# Interface replacements in an antibody Fv against a secreted protein

Target, a secreted protein: MKRVVFLLGIFISTASNAQSITTHRYNCGEFRLEMIENSMSKINGEFVTSQKIAALGSGGMKMDMTLMPASNGKMYGFEYIHPDGSKKRWLNVELIRRDMDAPRLIGSFDCKKISD

Starting Fv, numbered sequentially along each chain: VH: QVQLQQSDAELVKPGASVKISCKASGYSSVFRAIHWAKQKPEQGLEWIGYIDLYTGRTKYNEKFKGKATLTADKSSSTAYMQLNSLTSEDSAVYFCKRFLDEHWGQGTTLTVSS VL: DIQMTQSPASLSVSVGETVTITCRASENIIRILAWYQQKQGKSPQLLVYAASDLADGVPSRFSGSGSGTQYSLKINSLQSEDFGSYYCQHLKLSVSTFGGGTRLEIK

The two are predicted to dock like this:
């Protein structure tokens, strides 16, 4: 995970290597999604336990995330979808059960991008 | 384990306001929003809206805008619903719940009677 | 907003019979649908989520099915403890709507 590091002190330093960490934030219904450059995303402040990013065409993306477990002990999946050429984005919420072949979709939430 | 405890039943006069509480114990989950629903006697459930306990952000069913106001106190993990300008149409049981939670609050009965 | 039409509004049946309750959504809700059971004077209890998956502890005589805009809850071999009200709920598009409910009476 890359973090922005600021060196506080004398401005005459030529070190300008404070890394800027780009974060894209979305309100997806009751969920706040934070996508952090070179890092795991956060769902409502919890770092996800896994993530996988896939391109959707030239301008879209899909991000699959898991909380295995979430802080309540249950296992969840989150699927962010931004289709190529669309202004619509949404977050699918999935329940992961160990006795099932695949996660089950239990909610879908429109996302709106917010400023940092 | 999350439990949702609601405030006691209320008997109020028309035109008054009431504030119903829903305290979440054991809150430590990514599912931090509290949803509210209304059920009039012998009728179905109506979704009112939700509030995020951490940020205070809300969303309302359009039918309840102006009638209901949702607030939260994150230090006590308590959500509140204020109902204004009460009429007999507001007499109902009001439930709080979390997203797809197996446990709802026990309900708060509101009776509006002259 | 998505409209949910639930039918029948009430149903009187005998123990041992099979019951089917339906919900129709005004648009495709992609199986993001839950079913609840509510006993008189009690809070609703989750029966089914994701259209077809039983919540923990729910007897296997309950089953959910459907896709697109049409969904059903089936109760095989009805038991006396199954009477009460049943509600569907969609969970799509950051808002939620309940069906109108079905009162199941045992005769």
């Amino acid at each position: 995970m890359k973090r922005v590091v600021f060196l506080l002190g004398i401005f005459i330093s030529t070190a300008s290597n404070a890394q800027s960490i780009t974060t894209h934030r979305y309100n997806c219904g009751e969920f706040r999604l934070e996508m952090i450059e070179n890092s795991m995303s956060k769902i409502n402040g919890e770092f996800v336990t896994s993530q996988k990013i896939a391109a959707l065409g030239s301008g879209g993306m899909k991000m699959d995330m898991t909380l295995m477990p979430a802080s309540n002990g249950k296992m969840y999946g989150f699927e962010y979808i931004h289709p190529d050429g669309s202004k619509k984005r949404w977050l699918n919420v999935e329940l992961i059960r160990r006795d099932m072949d695949a996660p089950r979709l239990i909610g879908s939430f429109d996302c709106k991008k917010i400023s940092d | 384990q999350v439990q949702l405890q609601q405030s006691d039943a209320e008997l109020v006069k028309p035109g008054a306001s009431v504030k119903i509480s829903c305290k979440a114990s054991g809150y430590s989950s990514v599912f931090r929003a509290i949803h509210w629903a209304k059920q009039k006697p012998e009728q179905g459930l109506e979704w009112i809206g939700y509030i995020d306990l951490y940020t205070g952000r809300t969303k309302y069913n359009e039918k309840f805008k102006g009638k209901a106001t949702l607030t939260a106190d994150k230090s006590s993990s308590t959500a509140y619903m204020q109902l204004n300008s009460l009429t007999s149409e507001d007499s109902a049981v009001y439930f709080c719940k979390r997203f797809l939670d197996e446990h709802w609050g026990q309900g708060t009965t509101l009776t509006v009677s002259s | 907003d998505i409209q949910m039409t639930q039918s029948p509004a009430s149903l009187s049946v005998s123990v041992g019979e099979t019951v089917t309750i339906t919900c129709r959504a005004s648009e495709n809700i992609i199986r993001i649908l839950a079913w609840y059971q509510q006993k008189q004077g009690k809070s609703p209890q989750l029966l089914v989520y994701a259209a077809s998956d039983l919540a923990d502890g729910v007897p296997s005589r309950f089953s959910g099915s459907g896709s697109g805009t049409q969904y059903s809850l089936k109760i095989n071999s009805l038991q006396s403890e199954d009477f009460g009200s049943y509600y569907c709920q969609h969970l799509k598009l950051s808002v939620s709507t309940f069906g109108g409910g079905t009162r199941l009476e045992i005769k």

All complexes were modeled, and every binding outcome was predicted from those models rather than measured.

## The heavy-chain loops and neighboring contacts

Heavy-chain F99H, in CDR-H3, was predicted to weaken binding greatly relative to the parent sequence, meaning the best design so far. The phenylalanine had rested against target E30, I106, G107 and F109, whereas the histidine variant could not be placed reliably on the target. A smaller, more polar ring probably suited this largely nonpolar surface poorly.

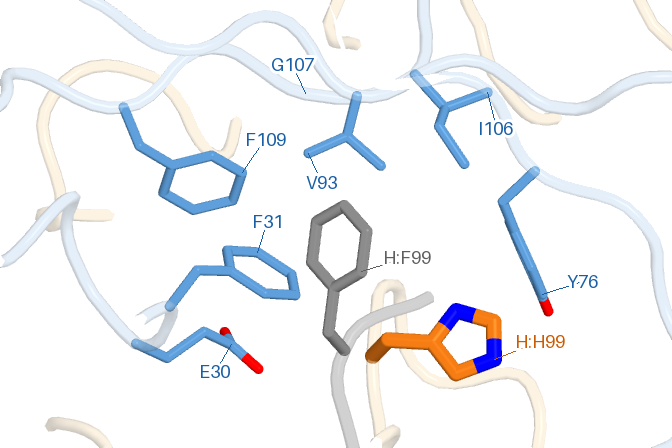
Heavy-chain F99H is overlaid on the parent pose near target E30, I106, G107 and F109, with the old side chain gray, the new one orange and target residues blue. The close-ups each come from a single predicted structure, whose polar contacts are dashed; only those that persist from model to model count as bonds in the text.

Heavy-chain H35N, in CDR-H1, was computed to be strongly unfavorable. The histidine had formed a hydrogen bond with target E30, and no dependable binding geometry emerged without it. Asparagine can also donate hydrogen bonds, but it may have been too short to reach the glutamate.

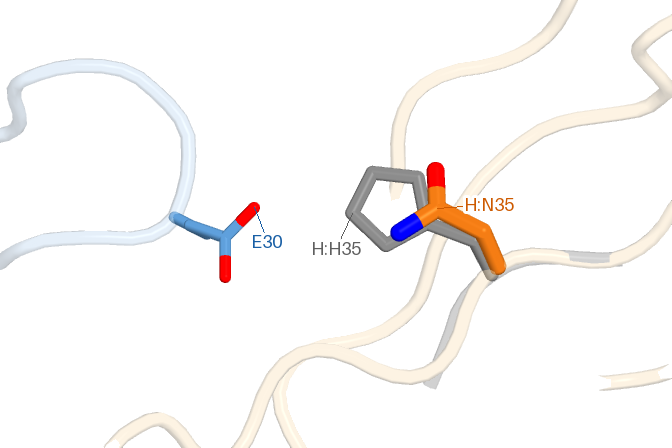
Heavy-chain H35N is overlaid on the parent pose beside target E30.

For heavy-chain T55D/L100P, the predicted effect was large and positive, and this variant became the parent sequence. In CDR-H2, T55 had made no persistent contact, while D55 just reached target R32. In CDR-H3, proline kept the leucine's contact with target I106 and added target Y76. Heavy-chain F99 also gained packing against target V93, and heavy-chain R57 bonded to the backbone of target E30 while approaching the similarly charged target R32. Proline may have stiffened the loop in a useful shape, and aspartate may have offset the nearby positive charges, but neither was tested alone.

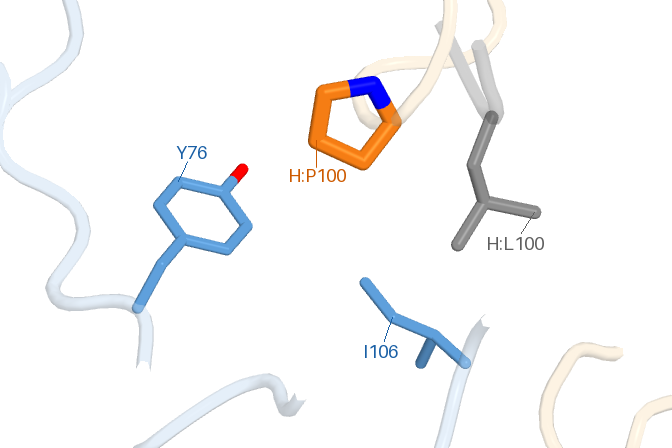
Heavy-chain L100P is shown with target Y76 and I106.

Heavy-chain F31M/R57K with light-chain I32Y was predicted to weaken binding sharply. In the parent sequence, heavy-chain F31 lay against an aromatic cluster of target F31, Y76 and F78, and heavy-chain R57 bonded to target N44 and the backbone of G29 and E30. Light-chain I32 covered the target strand from L105 to S108. The variant's placement was uncertain, leaving the lost aromatic ring, lysine's more limited hydrogen bonding and tyrosine's bulk as possible causes.

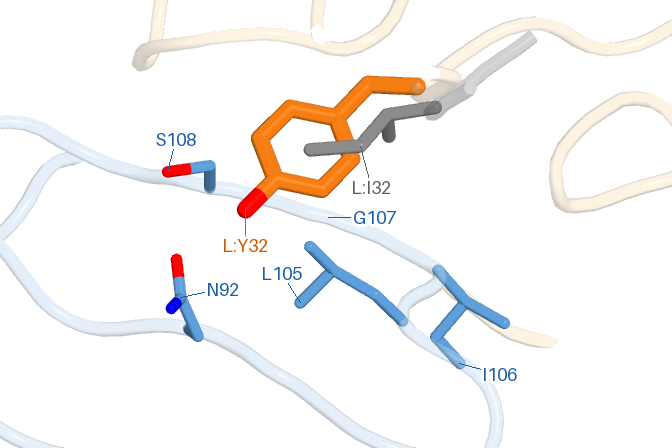
Light-chain I32Y is overlaid on the parent pose along target L105, I106, G107 and S108.

Combining heavy-chain F31W with light-chain Y49W had a negative predicted effect. Heavy-chain W31 retained the aromatic cluster and also reached target V93. In the light-chain framework, W49 still packed against target L95 and I106 but lacked the tyrosine's hydrogen bond to target R97. Heavy-chain S29 also lost its bond to target E46, so the larger rings apparently did not compensate for the missing polar contacts.

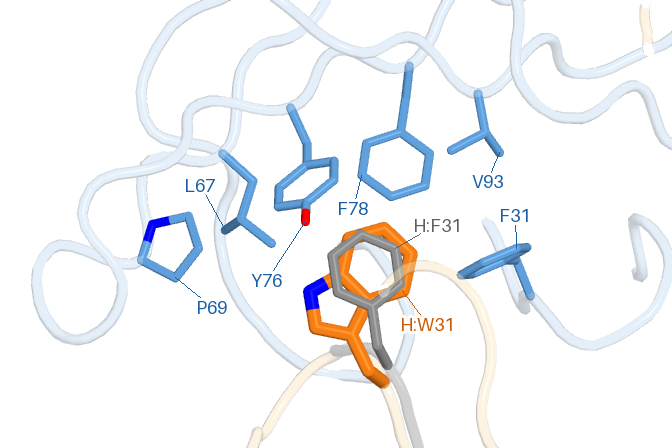
Heavy-chain F31W is shown among target F31, Y76, F78 and V93.

Heavy-chain F99W was computed to be highly unfavorable. The phenylalanine had been nestled among target F31, V93, I106 and F109, and the tryptophan variant yielded no trustworthy complex. Together with the histidine result, this suggested a site sensitive to ring size and shape as well as polarity.

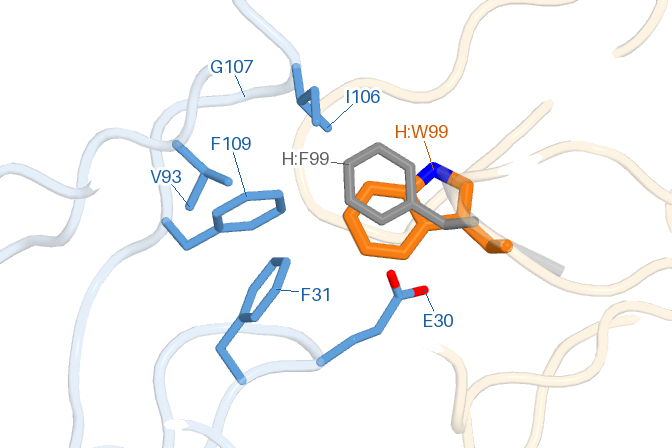
Heavy-chain F99W is shown with target F31, V93, I106 and F109.

Heavy-chain R32Y/D101Y with light-chain K92S had a strongly negative predicted effect. Heavy-chain R32 had packed against target N44 and bonded to its backbone, heavy-chain D101 had bonded to target N72, and light-chain K92 had only grazed target S108. Each replacement removed a charge, but without a well-defined pose their contributions could not be distinguished.

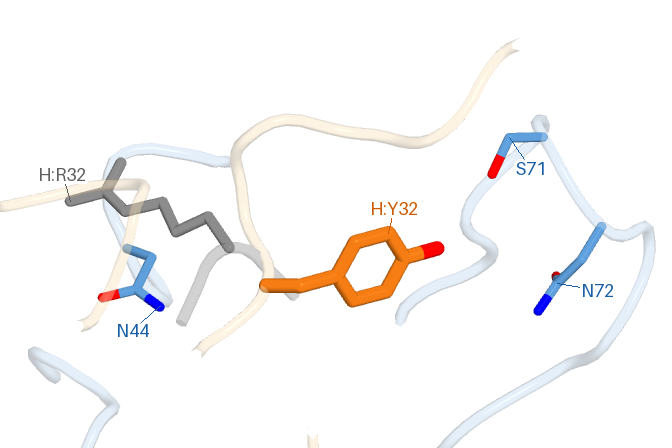
Heavy-chain R32Y is overlaid on the parent pose near target N44, S71 and N72.

## The target's R97 to D110 segment and the loops around it

Light-chain L93N, in CDR-L3, was predicted to strengthen binding and was carried forward. Both residues made the same backbone-to-backbone hydrogen bond with target S108. Elsewhere, heavy-chain V30 gained contact with target I43, and light-chain Y49 exchanged target I106 for M100. Heavy-chain S29 lost its bond to target E46, and light-chain A50 lost contact with target R104. These mixed changes did not clearly explain the gain, although a polar side chain may have better suited the vicinity of target D110.

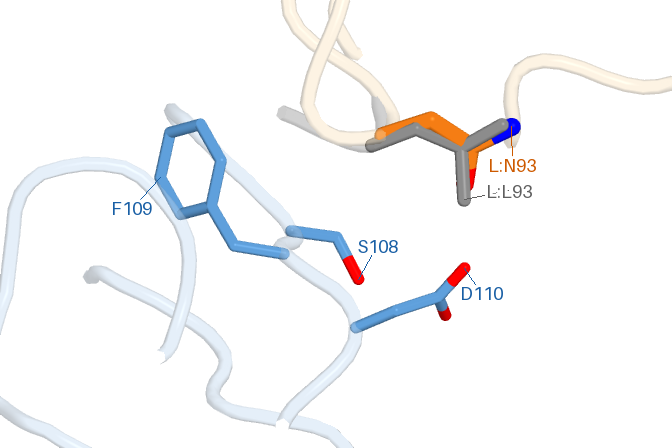
Light-chain L93N is shown beside target S108, F109 and D110.

Light-chain I32L/D53N was computed to be very unfavorable. In CDR-L1, leucine covered the same target stretch as isoleucine, L105 to S108. In CDR-L2, asparagine stayed against target R104 but could not keep the aspartate's salt bridge, while light-chain Y49 moved from target M100 back to I106. Either the lost charge pair or the altered branching at light-chain position 32 could have been responsible.

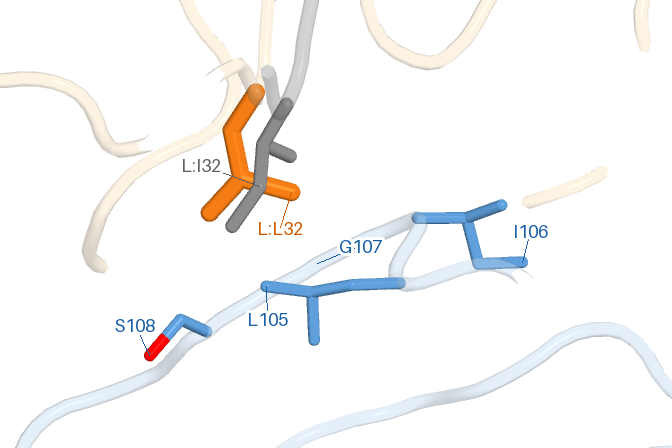
Light-chain I32L is shown along target L105, I106, G107 and S108.

Heavy-chain S29Y/P100V with light-chain D56W was predicted to weaken binding severely. Heavy-chain S29 had contacted target E46, heavy-chain P100 had lain against target Y76 and I106, and light-chain D56 had formed a salt bridge with target R97. The variant adopted no reliable orientation. Added bulk, a less constrained CDR-H3 and removal of the acidic partner for R97 were all plausible contributors.

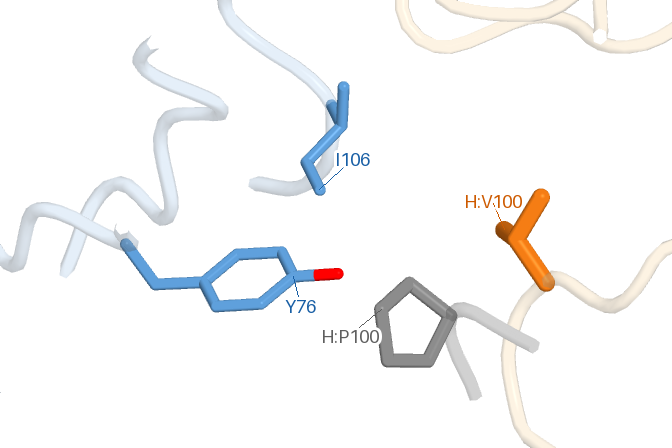
Heavy-chain P100V is overlaid on the parent pose near target Y76 and I106.

The predicted effect of heavy-chain R57Q/F99R with light-chain R31E was large and negative. The Fv shifted on the target, and heavy-chain R99 left the phenylalanine's hydrophobic site to contact target S58 and G59 and pair with D84. Heavy-chain Q57 lacked the arginine's bonds to target E30 and N44, and light-chain position 31 brushed target G85 instead of L105. Heavy-chain V30, R32 and P100 also lost contacts. The new salt bridge seemed a poor substitute for the original packing.

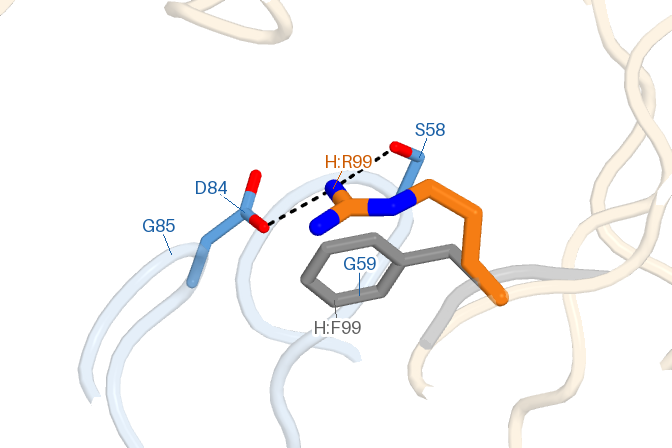
Heavy-chain F99R is shown near target S58, G59, D84 and G85, with the parent Fv overlaid on the new pose.

Pairing heavy-chain H35N with light-chain D56S was computed to be strongly unfavorable. The replacements removed the histidine that bonded to target E30 and the aspartate that paired with target R97, and the complex was poorly defined. Because H35N alone had already been very damaging, this variant revealed little about D56S.

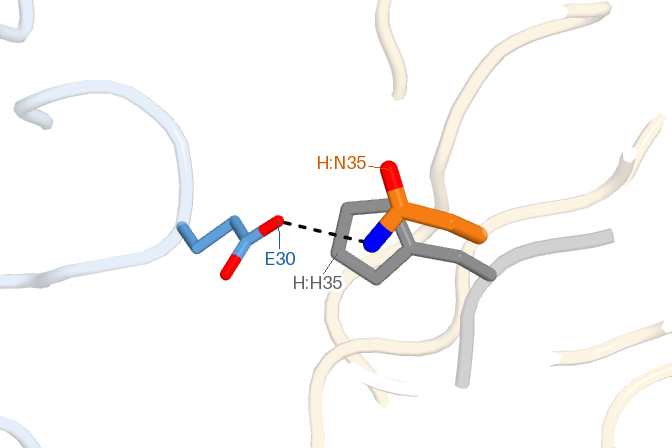
Heavy-chain H35N is shown with target E30.

Heavy-chain A33S with light-chain D56Y was predicted to weaken binding greatly. The CDR-H1 alanine had packed against target E30, and the CDR-L2 aspartate had paired with target R97. Neither new residue held a persistent contact. Tyrosine could not supply the negative charge, although the serine's added hydroxyl may also have disturbed a close fit.

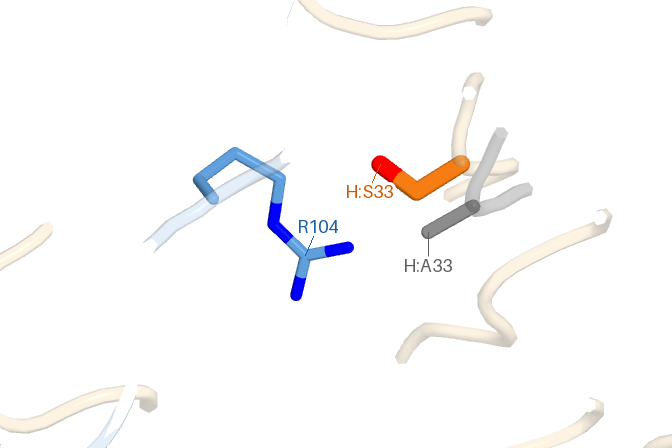
Heavy-chain A33S is shown with target R104, with the parent Fv overlaid on the new pose.

Heavy-chain Y54G with light-chain D53N/S96W was computed to be favorable and became the parent sequence. Neither heavy-chain position 54 in CDR-H2 nor light-chain position 96 in CDR-L3 touched the target consistently, before or after. Light-chain N53 replaced the salt bridge to target R104 with a hydrogen bond. Light-chain L91 gained packing against target F109, and light-chain N93 now bonded to the backbone and side chain of target D110. Meanwhile, heavy-chain Y50 lost its bonds to the backbone of target G29 and E30, and heavy-chain F99 lost contact with E30.

The glycine or tryptophan may have acted indirectly by adjusting how the loops sat. D53N was at least tolerated here, which cast suspicion on light-chain I32L in the earlier pairing without isolating it.

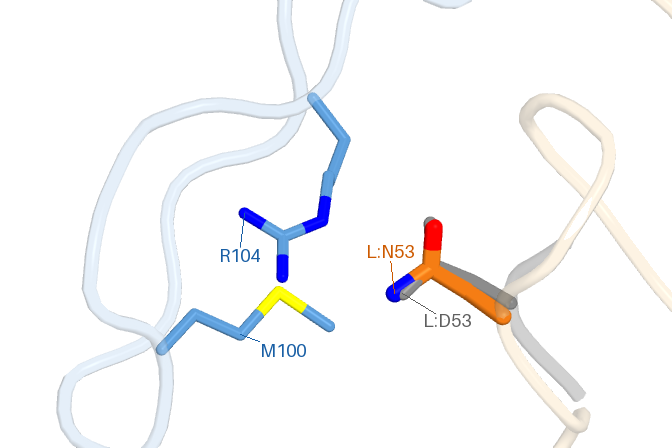
Light-chain D53N is shown beside target M100 and R104.

## CDR-L3 and the wider interface

Heavy-chain V30L/E102D with light-chain N93R had a strongly negative predicted effect. In CDR-H1, leucine kept the backbone bond to target N44 and the packing against F78, but contacted target I43 in place of E46 and L67. In CDR-H3, the shorter aspartate lost the glutamate's salt bridge to target K74. Light-chain R93 formed a salt bridge with target D110 but gave up the asparagine's hydrogen bonds to it. A complementary charge there was evidently not enough to offset the combined losses.

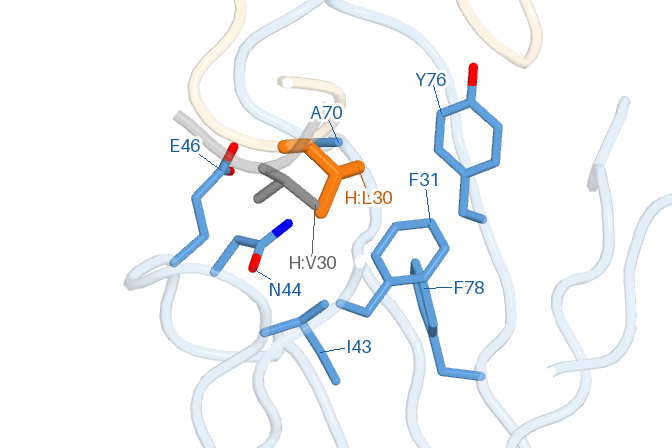
Heavy-chain V30L is shown among target I43, N44, E46 and F78.

Heavy-chain E102D with light-chain N53Y/N93L was predicted to weaken binding sharply. This time heavy-chain D102 preserved the salt bridge to target K74. Light-chain Y53 rested against target R104 without the asparagine's hydrogen bond, although light-chain Y49 gained one to that arginine. Light-chain L93 still touched target D110 but no longer bonded to it or to target S108. The lost light-chain hydrogen bonds offered the likeliest explanation.

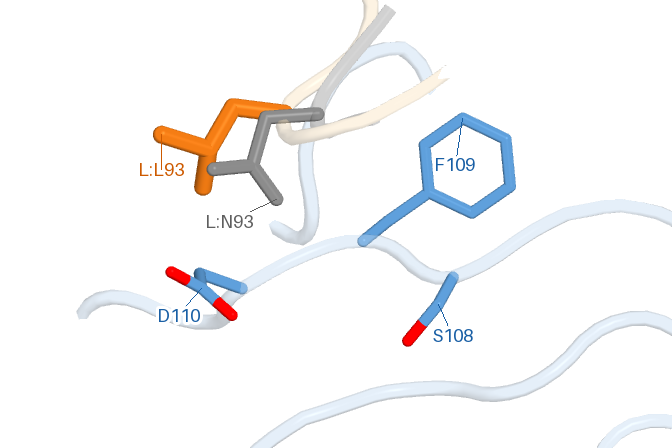
Light-chain N93L is shown with target S108, F109 and D110.

Heavy-chain S29T with light-chain D56T/N93F was computed to be highly unfavorable. Heavy-chain T29 maintained the serine's hydrogen bond to target E46, but light-chain T56 lost the salt bridge to target R97. Light-chain F93 kept the backbone bond to target S108 and packed against F109 and D110, without hydrogen bonding to the latter. Heavy-chain V30 also lost contact with target F78, and heavy-chain R32 lost its bond to target N44. Extra nonpolar contact again appeared not to replace polar interactions.

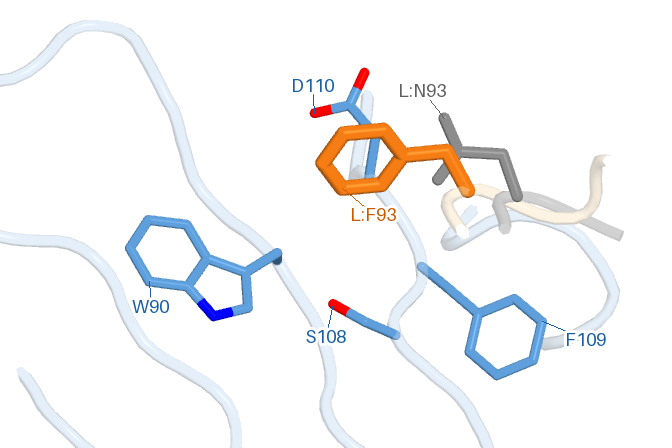
Light-chain N93F is shown near target W90, S108, F109 and D110.

For heavy-chain F99Y with light-chain N93S, the predicted effect was negative. Tyrosine retained the phenylalanine's hydrophobic contacts, reached target E30 and bonded to the backbone of target I106 and G107. Serine kept the asparagine's hydrogen bonds but no longer packed against target D110. Heavy-chain Y50 regained its bond to target G29, while light-chain D56 lost its salt bridge to target R97. The lost contacts, or the cost of burying a hydroxyl, may have outweighed the new bonds.

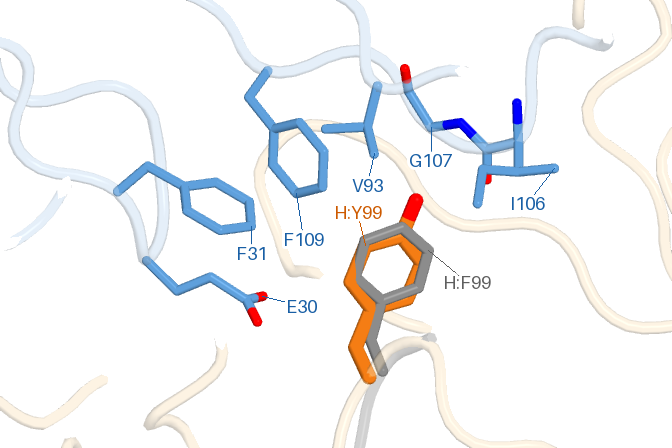
Heavy-chain F99Y is shown among target E30, F31, V93, I106, G107 and F109.

## The complete interface

The best design carried heavy-chain Y54G/T55D/L100P and light-chain D53N/L93N/S96W. It was predicted to bind far better than the starting Fv, and its interface was modeled with confidence.

Final Fv: VH: QVQLQQSDAELVKPGASVKISCKASGYSSVFRAIHWAKQKPEQGLEWIGYIDLGDGRTKYNEKFKGKATLTADKSSSTAYMQLNSLTSEDSAVYFCKRFPDEHWGQGTTLTVSS VL: DIQMTQSPASLSVSVGETVTITCRASENIIRILAWYQQKQGKSPQLLVYAASNLADGVPSRFSGSGSGTQYSLKINSLQSEDFGSYYCQHLKNSVWTFGGGTRLEIK

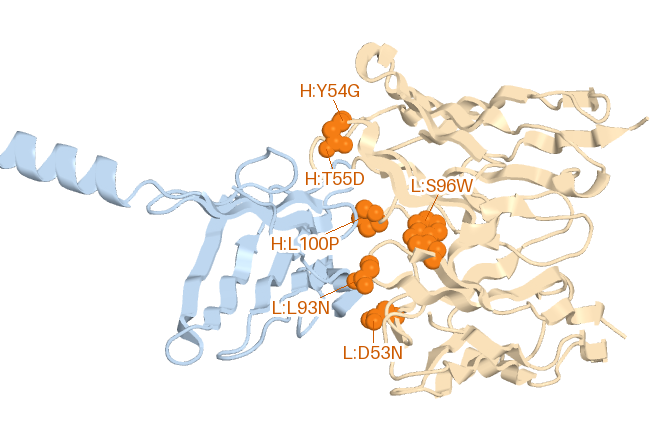
The whole final complex is shown with the target pale blue, the Fv pale orange and side chains that differ from the start as orange spheres.

The predictions favored a closely fitted hydrophobic center. Phenylalanine at heavy-chain 99 suited target F31, V93, I106 and F109, while phenylalanine at heavy-chain 31 and proline at heavy-chain 100 met the aromatic surface around target Y76. Isoleucine at light-chain 32 lay along the target's L105 to S108 strand.

Around this center, the predictions favored specific polar partners: histidine at heavy-chain 35 for target E30, asparagine at light-chain 93 for target S108 and D110, aspartate at light-chain 56 for target R97, and glutamate at heavy-chain 102 for target K74. A neutral hydrogen bond from light-chain 53 to target R104 sufficed in the final context. Only the preferences at heavy-chain 35 and 99 and light-chain 93 were supported by single replacements; the others were inferred from combinations.

The predictions argued against enlarging the ring or adding polarity at heavy-chain 99, shortening heavy-chain 35, removing the charge at light-chain 56, or placing a bulky or nonpolar residue at light-chain 93. New contacts generally did not help when they came at the expense of the central packing or the surrounding polar bonds.